Substitutions in a nanobody designed against a Bacteroidia plasmid stabilization protein

The target was a plasmid stabilization protein from Bacteroidia.

Target sequence: MSYPVRYSTRAYTEYEEILEYVFENFGANVAAKIDRYFEEMIDHIAVNPYLYPYSNKKKNLRRCVISSQTTLYYRFNGEYVELASFRGNRMNPETLSL

Starting nanobody, numbered sequentially: QVQLQESGGGLVQPGGSLRLSCAASGDNFEKYTVGWYRQAPGHQRELVAVKFPSGPSFYTESVKGRFTISRDNARKMVYLQMNSLKPEDTAVYYCNAADAYYSIYDDDDYDYWGQGTQVTVSS

A model of the two together, with the target as the first chain:
């Protein structure tokens, strides 16, 4: 059983910026691999939203280092996972373990 | 496996608009990266637009702001809205669907193409 996942406006914008950087610098195929990898990591959170620790308990914010260059912040309210922010540097696809 | 069929090409004046459609058949359409490519005579096929299963879309520089890719997973359709068309947009346009994971292996069974639809922009 997995919970629904929703992007905040901020998280979607940040995710789009990451994929755009990869697309422009490394091409569509590399961007698609990164997209697939991030979706698989998000699916793990959807199955177990408590998997990663709080980064800020007052804000109900949890932190997942999704790759060596990107950290995902998310919230879980008992009903769905809200992706709050993707933070980090521009992606280097050679550091992604594929 | 996936089969793709394009439609909506034709002759249009500069500044005009066209909407290309691509009907897909087969399983797991929603998991594929979809895109449009084009090939003009004497040129290599080039990417026009791509849309990832996660939602983001990207465009080659020459069409940004003029073209929009979209998809309808329930009806297994891919679209390309082309506005402000220019003579240099004249080409055969191909619909593409690929599973990004399996295309790492350059396996043609996971990278599918339509047969193309001609777009001609001329007075």
């Amino acid at each position: 059983m997995s919970y629904p996942v929703r992007y905040s406006t901020r998280a979607y914008t940040e995710y789009e910026e990451i994929l755009e950087y990869v697309f422009e610098n490394f091409g569509a195929n590399v961007a698609a691999k990164i997209d697939r990898y991030f979706e698989e990591m998000i699916d793990h959170i959807a199955v177990n939203p408590y998997l990663y620790p709080y980064s800020n308990k007052k804000k109900n914010l949890r932190r997942c280092v999704i790759s060596s260059q990107t950290t995902l912040y998310y919230r879980f309210n008992g009903e769905y996972v809200e992706l709050a922010s993707f933070r980090g540097n521009r992606m280097n696809p050679e550091t992604l373990s594929l | 496996q996936v089969q793709l069929q394009e439609s909506g090409g034709g002759l249009v004046q500069p500044g005009g608009s066209l909407r290309l459609s691509c009907a897909a058949s087969g399983d797991n359409f929603e998991k594929y990266t979809v895109g449009w490519y084009r090939q003009a005579p004497g040129h290599q096929r080039e990417l026009v637009a791509v849309k990832f299963p996660s939602g983001p879309s990207f465009y080659t520089e020459s069409v940004k702001g003029r073209f929009t890719i979209s998809r309808d997973n329930a009806r297994k359709m891919v679209y390309l809205q082309m506005n402000s068309l220019k003579p240099e947009d004249t080409a055969v346009y191909y619909c593409n669907a690929a599973d990004a994971y399996y295309s790492i292996y350059d396996d043609d069974d996971y990278d599918y193409w339509g047969q193309g639809t001609q777009v001609t922009v001329s007075s």

All structures were computer models, and the effects on binding were predicted from them rather than measured.

The first variant carried Ala100Val in CDR3, where the alanine lay against target Ala32. Grafting it onto the starting design greatly improved the predicted grip, and it became the current lead. Val100 touched target Ala32 and Lys33 and formed a backbone hydrogen bond to Arg36, while binder Asp106 and Asp109 gained salt bridges to Lys33. The branched side chain probably filled space against the helix and steadied the loop.

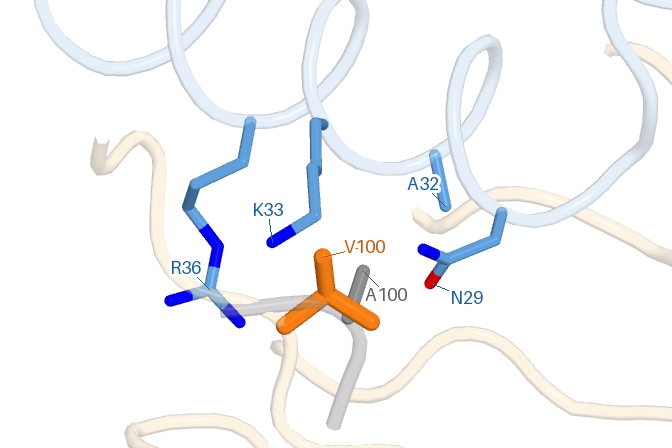
Ala100Val with target Asn29, Ala32, Lys33 and Arg36, showing the old side chain in gray, the new one in orange and target residues in blue. Only one of the repeated predictions is pictured each time, with dashes for its possible hydrogen bonds; the text goes by what most predictions agree on, which may be fewer bonds.

Phe58Val replaced a CDR2 ring resting on target Leu19, Glu20 and Phe23. Compared with the current lead, this variant showed a large loss of predicted affinity. No reliable binding pose emerged, so its contacts could not be assessed, but valine was plausibly too short to cover this largely hydrophobic patch.

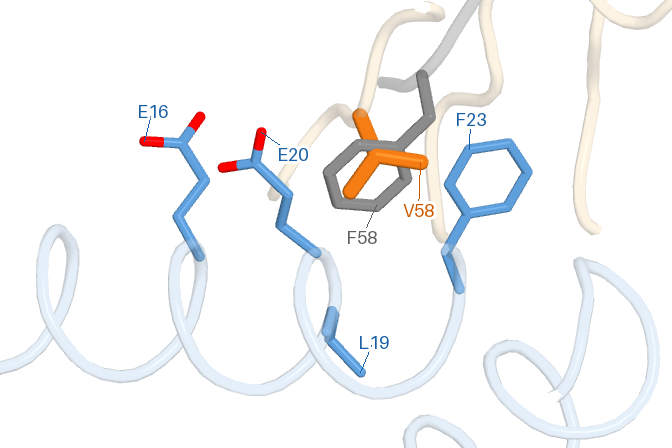
Phe58Val with target Glu16, Leu19, Glu20 and Phe23.

Tyr102Pro altered a CDR3 residue that touched target Tyr37. It appeared to improve binding in the model and was carried forward. Pro102 contacted target Arg36 as well as Tyr37. Binder Ser103 gained a backbone hydrogen bond to target Lys33, Ile104 reached Pro93 and Phe58 reached Glu16, although Asp106 lost its salt bridge. Proline may have held the loop in a shape that fitted the target.

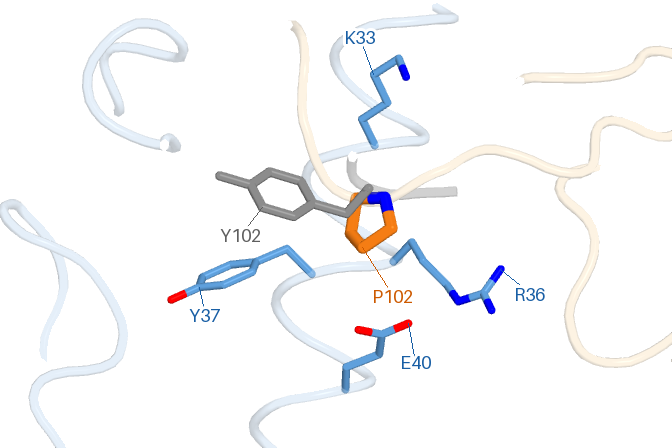
Tyr102Pro with target Lys33, Arg36, Tyr37 and Glu40.

Asp109Glu lengthened a CDR3 side chain that hydrogen-bonded to target Asn29 and formed a salt bridge with Lys33. The modelled interaction lost considerable strength against the current lead. Glu109 only grazed Lys33, the backbone bonds from binder Tyr101 and Ser103 to that lysine disappeared, and Ile104 left target Pro93. With charge conserved, the extra methylene probably misplaced the carboxylate.

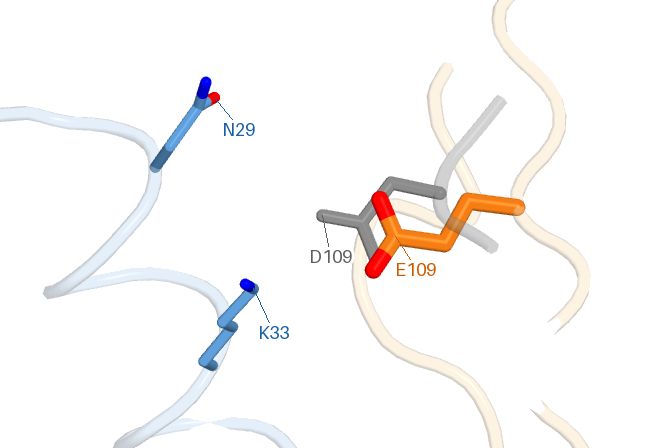
Asp109Glu with target Asn29 and Lys33.

Pro102Leu exchanged the proline lying against target Arg36 and Tyr37. Predicted binding was reduced. Leu102 found no stable contact, and binder Tyr101, Ser103 and Ile104 lost the same contacts as in the preceding variant. This suggested that backbone restraint mattered more here than hydrophobic bulk.

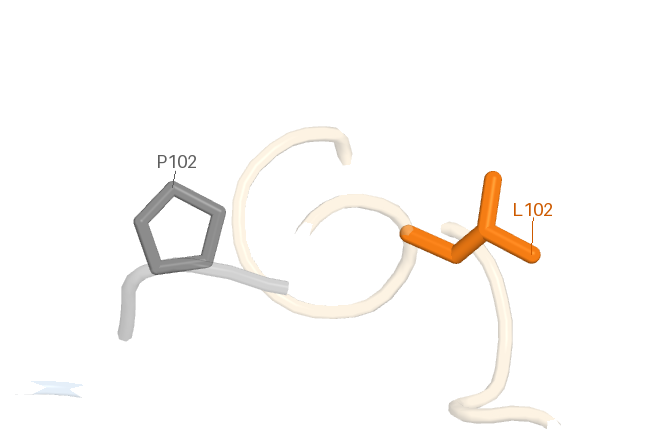
Pro102Leu, with the previous binder superimposed on the new pose.

Tyr59Ser/Asp106Tyr changed a CDR2 residue that grazed target Phe23 and a CDR3 residue with a backbone hydrogen bond to target Lys33. Adding the pair improved the predicted grip, and this variant became the current lead. Both positions kept their previous contacts, which left the gain unexplained, and neither substitution could be credited separately.

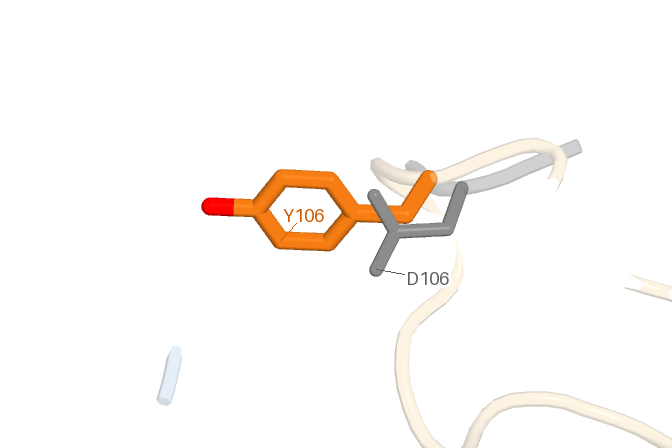
Asp106Tyr, with no target residue near enough to be drawn.

Asp99Gln removed the CDR3 charge that paired with target Arg36. Relative to the current lead, predicted affinity fell sharply. Gln99 hardly met the arginine, binder Ile104 and Tyr105 lost their contacts with target Glu94, and Asp109 lost its bond to Asn29. The salt bridge, which a neutral amide cannot form, probably helped position the whole loop.

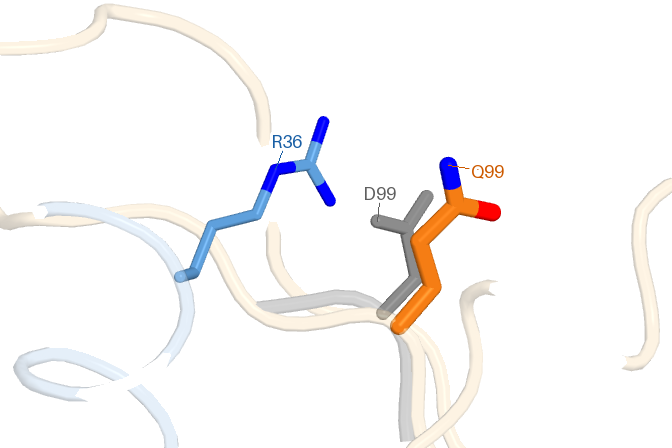
Asp99Gln with target Arg36.

Ile104Leu altered the CDR3 side chain resting on target Pro93 and Glu94. It appeared to have no effect on computed binding and was not kept. Leu104 still touched Pro93, although neither it nor binder Tyr105 retained its contact with Glu94. Either aliphatic isomer seemed adequate here.

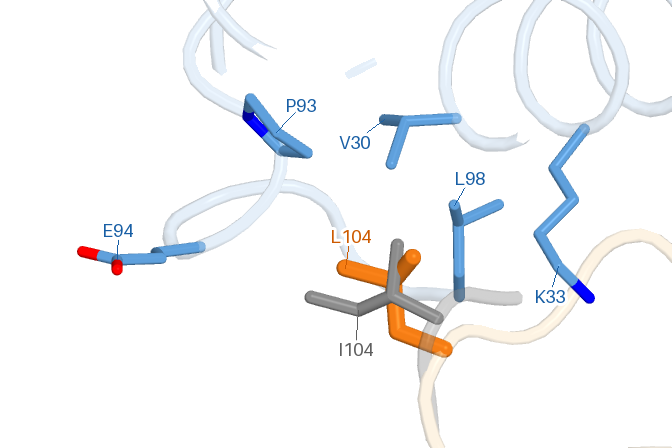
Ile104Leu with target Val30, Lys33, Pro93, Glu94 and Leu98.

Ser59Tyr/Ile104Leu combined that substitution with a return to tyrosine at the position grazing target Phe23. The modelled interaction was weaker than that of the current lead. Leu104 touched target Val30 and Pro93, while the hydrogen bonds from binder Lys31 to target Arg36 and from Tyr105 to Glu94 were lost. Since Ile104Leu alone had been neutral, Tyr59 was the likelier cause, although its own marginal contact did not show why.

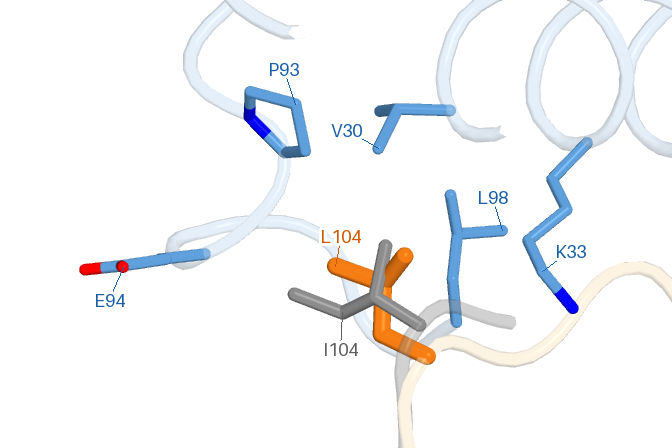
Ile104Leu in the double variant, with target Val30, Lys33, Pro93, Glu94 and Leu98.

Tyr32Phe removed the hydroxyl from a CDR1 residue at the edge of target Arg36. Predicted binding was essentially unchanged, and the current lead was retained. Phe32 made no lasting contact, and binder Lys31 lost its backbone bond to Arg36. Neither the hydroxyl nor that bond seemed essential.

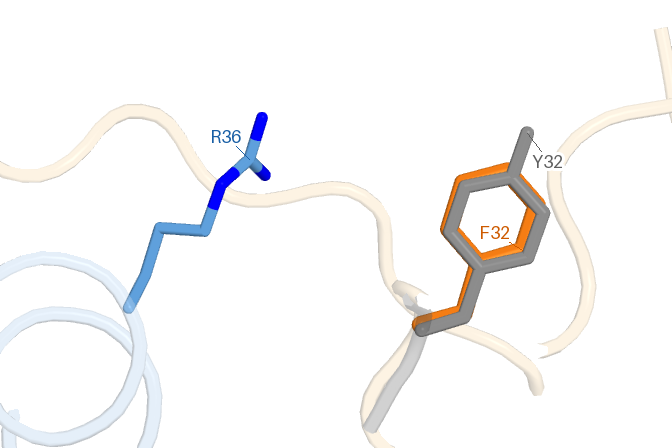
Tyr32Phe with target Arg36.

Thr33Ile enlarged a CDR1 residue lying against target Ala32. Introducing it greatly loosened the predicted grip. Ile33 still touched Ala32, but binder Ser54, Phe58 and Ile104 lost contact with target Tyr15, Glu16 and Glu94, respectively. The added bulk may have shifted the binder on the helices, although the missing hydroxyl could also have mattered.

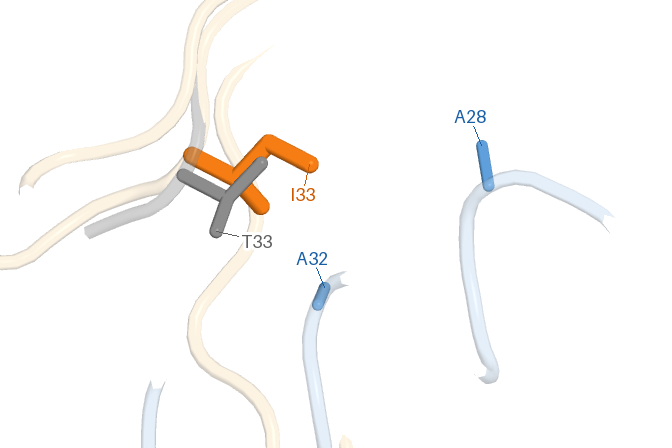
Thr33Ile with target Ala28 and Ala32.

Pro53Val replaced a CDR2 proline that brushed target Asp35. Compared with the current lead, the variant showed no clear change in predicted affinity and was set aside. Val53 touched target Arg36, and both it and binder Ser54 made backbone hydrogen bonds to Asp35, as might follow from freeing an amide NH. The loss of the Ile104 and Tyr105 contacts with target Glu94 may have offset these gains.

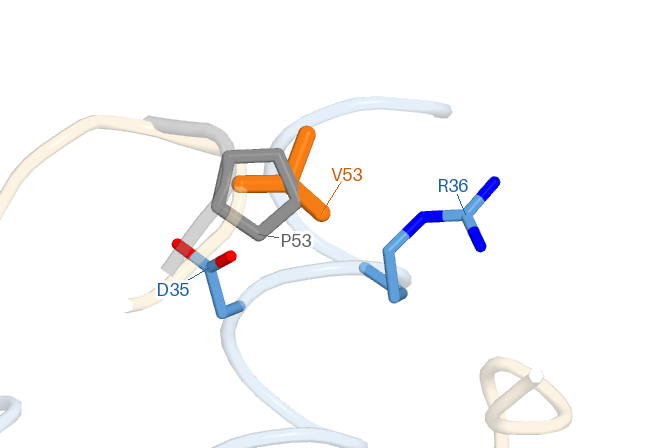
Pro53Val with target Asp35 and Arg36.

Pro56Val/Pro102Ser replaced a CDR2 proline seated among target Tyr12, Tyr15, Glu16 and Leu19 and the CDR3 proline against Arg36 and Tyr37. The pair appeared to impair modelled binding. Both new residues kept those partners, Ser102 added a hydrogen bond to target Glu40, and binder Ser54 added one to Asp35. However, binder Lys31, Phe58 and Tyr105 lost contacts with target Arg36, Glu16 and Glu94, respectively. Greater loop flexibility was a plausible cause, but could not be assigned to either substitution.

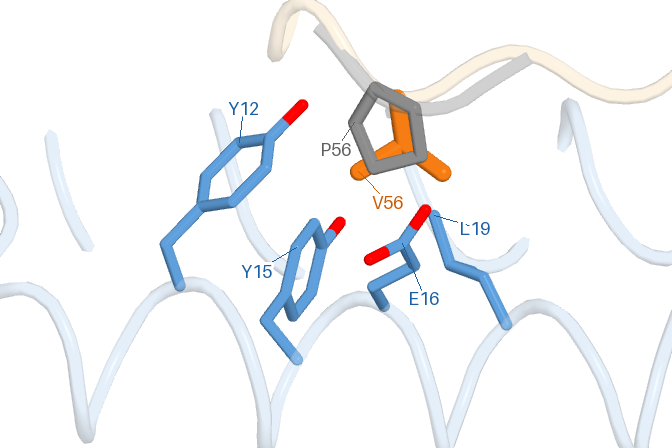
Pro56Val with target Tyr12, Tyr15, Glu16 and Leu19.

Phe58Arg/Ser103Asn changed the ring covering target Glu16, Leu19, Glu20 and Phe23, along with a CDR3 residue whose backbone bonded to Lys33. The predicted interaction lost strength against the current lead. Arg58 formed salt bridges with target Glu20 and Glu24 but left Glu16 and Leu19, while Asn103 kept the backbone bond and reached target Leu98. The new charge pairs may not have repaid the lost hydrophobic cover, although the two effects were not separated.

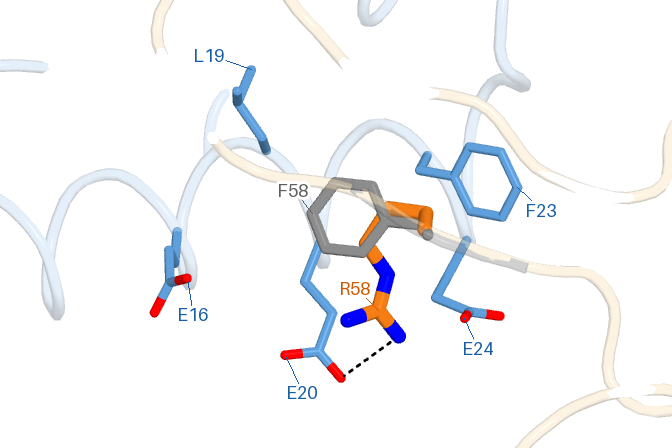
Phe58Arg with target Glu16, Leu19, Glu20, Phe23 and Glu24.

Phe58Val was then tested on the current lead, shortening the same ring. Predicted binding was reduced. Val58 touched target Glu20 and Phe23 but not Glu16 or Leu19. Binder Val50 lost target Phe23 and Lys31 lost Arg36, while Lys64 gained a salt bridge to Glu20 and Ser103 reached Leu98. Like arginine, valine left Leu19 out of reach, supporting a role for the aromatic ring.

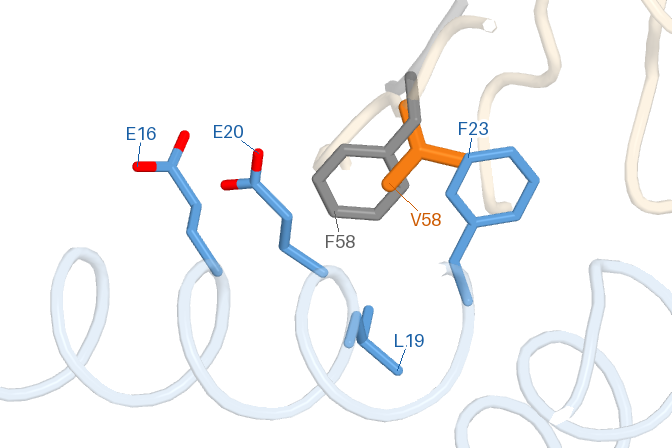
Phe58Val with target Glu16, Leu19, Glu20 and Phe23.

Ser59Asn modified the CDR2 residue on the fringe of target Phe23. Placing it on the current lead left the predicted grip unchanged, and serine was kept. Asn59 made the same marginal contact, suggesting that either small polar residue sufficed.

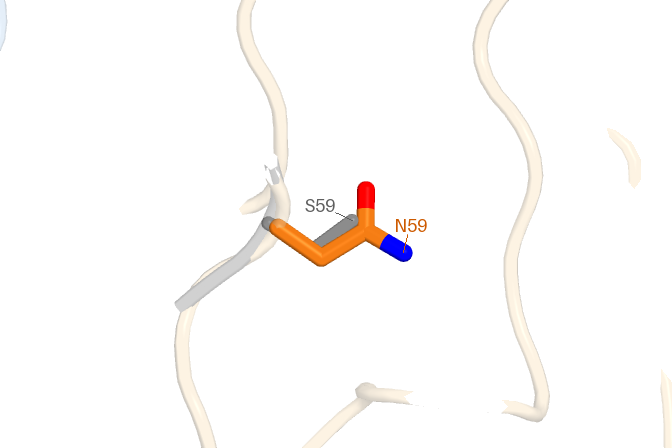
Ser59Asn, with no target residue near enough to be drawn.

Tyr101Asp/Asp109Glu altered two CDR3 partners of target Lys33, the first bound through its backbone and the second through a salt bridge, with a further bond to Asn29. Relative to the current lead, the variant lost predicted affinity. Asp101 only grazed Lys33, and Glu109 made no stable contact. Binder Pro102 gained contact with the lysine, but Ser103 lost its bond there, Ile104 left target Pro93 and Ser54 left Tyr15. Asp109Glu had been unfavorable alone and could have accounted for the loss, leaving the effect of Asp101 uncertain.

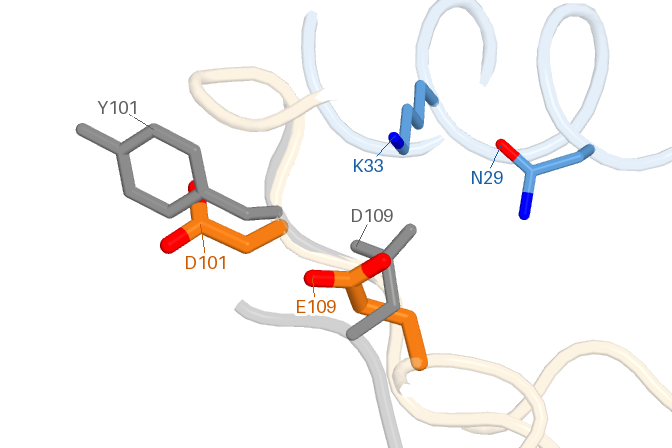
Tyr101Asp/Asp109Glu with target Asn29 and Lys33.

Ser59Tyr/Tyr101Gly enlarged the residue bordering target Phe23 and removed the side chain from a residue backbone-bonded to Lys33. The pair appeared to impair computed binding. Both positions kept their contacts, and binder Pro102 and Ile104 reached target Glu40 and Lys33, respectively. Binder Lys31, Phe58 and Ile104 lost target Arg36, Glu16 and Glu94. Glycine may have loosened the loop, but Tyr59 had also been present in an earlier variant predicted to bind less well, so the cause remained unresolved.

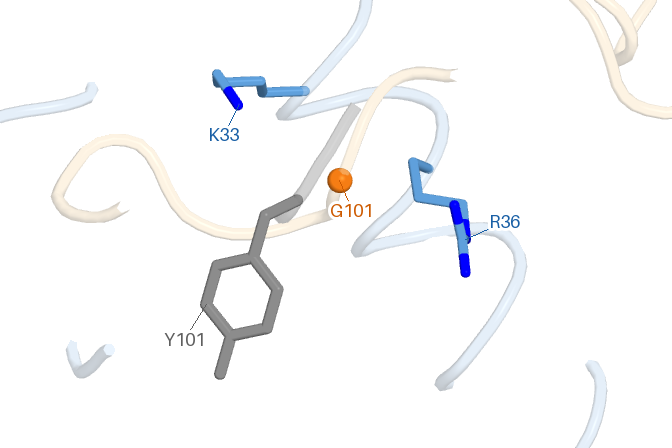
Tyr101Gly with target Lys33 and Arg36.

The best design overall carried Tyr59Ser/Ala100Val/Tyr102Pro/Asp106Tyr. It had a confidently modelled interface and was predicted to bind far better than the starting nanobody.

Final sequence: QVQLQESGGGLVQPGGSLRLSCAASGDNFEKYTVGWYRQAPGHQRELVAVKFPSGPSFSTESVKGRFTISRDNARKMVYLQMNSLKPEDTAVYYCNAADVYPSIYYDDDYDYWGQGTQVTVSS

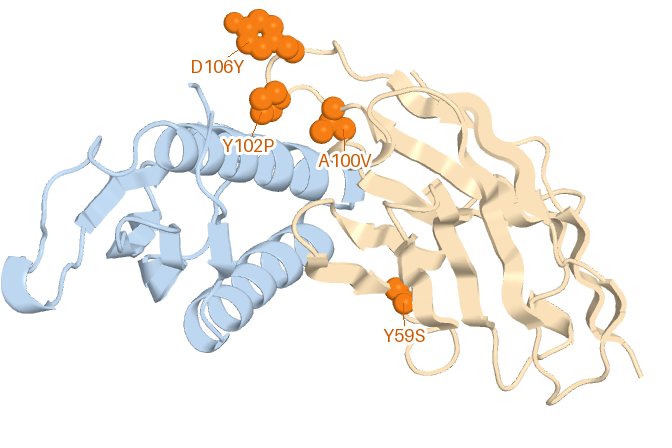
The final complex, with the target in pale blue, the binder in pale orange and side chains differing from the start as orange spheres.

The predictions favored a binder that covered the target's hydrophobic helical surface around Tyr15, Leu19 and Phe23. Aromatic Phe58 was preferred there, alongside binder Leu47, Val50, Phe52 and Pro56, with Ser54 hydrogen-bonding to target Asp35. Against the helix bearing Ala32, Lys33 and Arg36, they favored small Thr33, branched Val100 and rigid Pro102, with the CDR3 backbone bonding to Lys33 and Arg36. Short acidic side chains suited these two basic residues, with binder Asp99 pairing with Arg36 and Asp109 with Lys33.

Binder position 104 accepted isoleucine or leucine against target Pro93, positions 32 and 53 tolerated the substitutions tried, and position 59 did best with a small polar residue. The predictions argued against replacing the ring at 58, putting a bulkier hydrophobic residue at 33, neutralizing Asp99, lengthening Asp109 or giving up Pro102. Additional hydrogen bonds or salt bridges did not in themselves improve predicted binding when existing contacts were lost.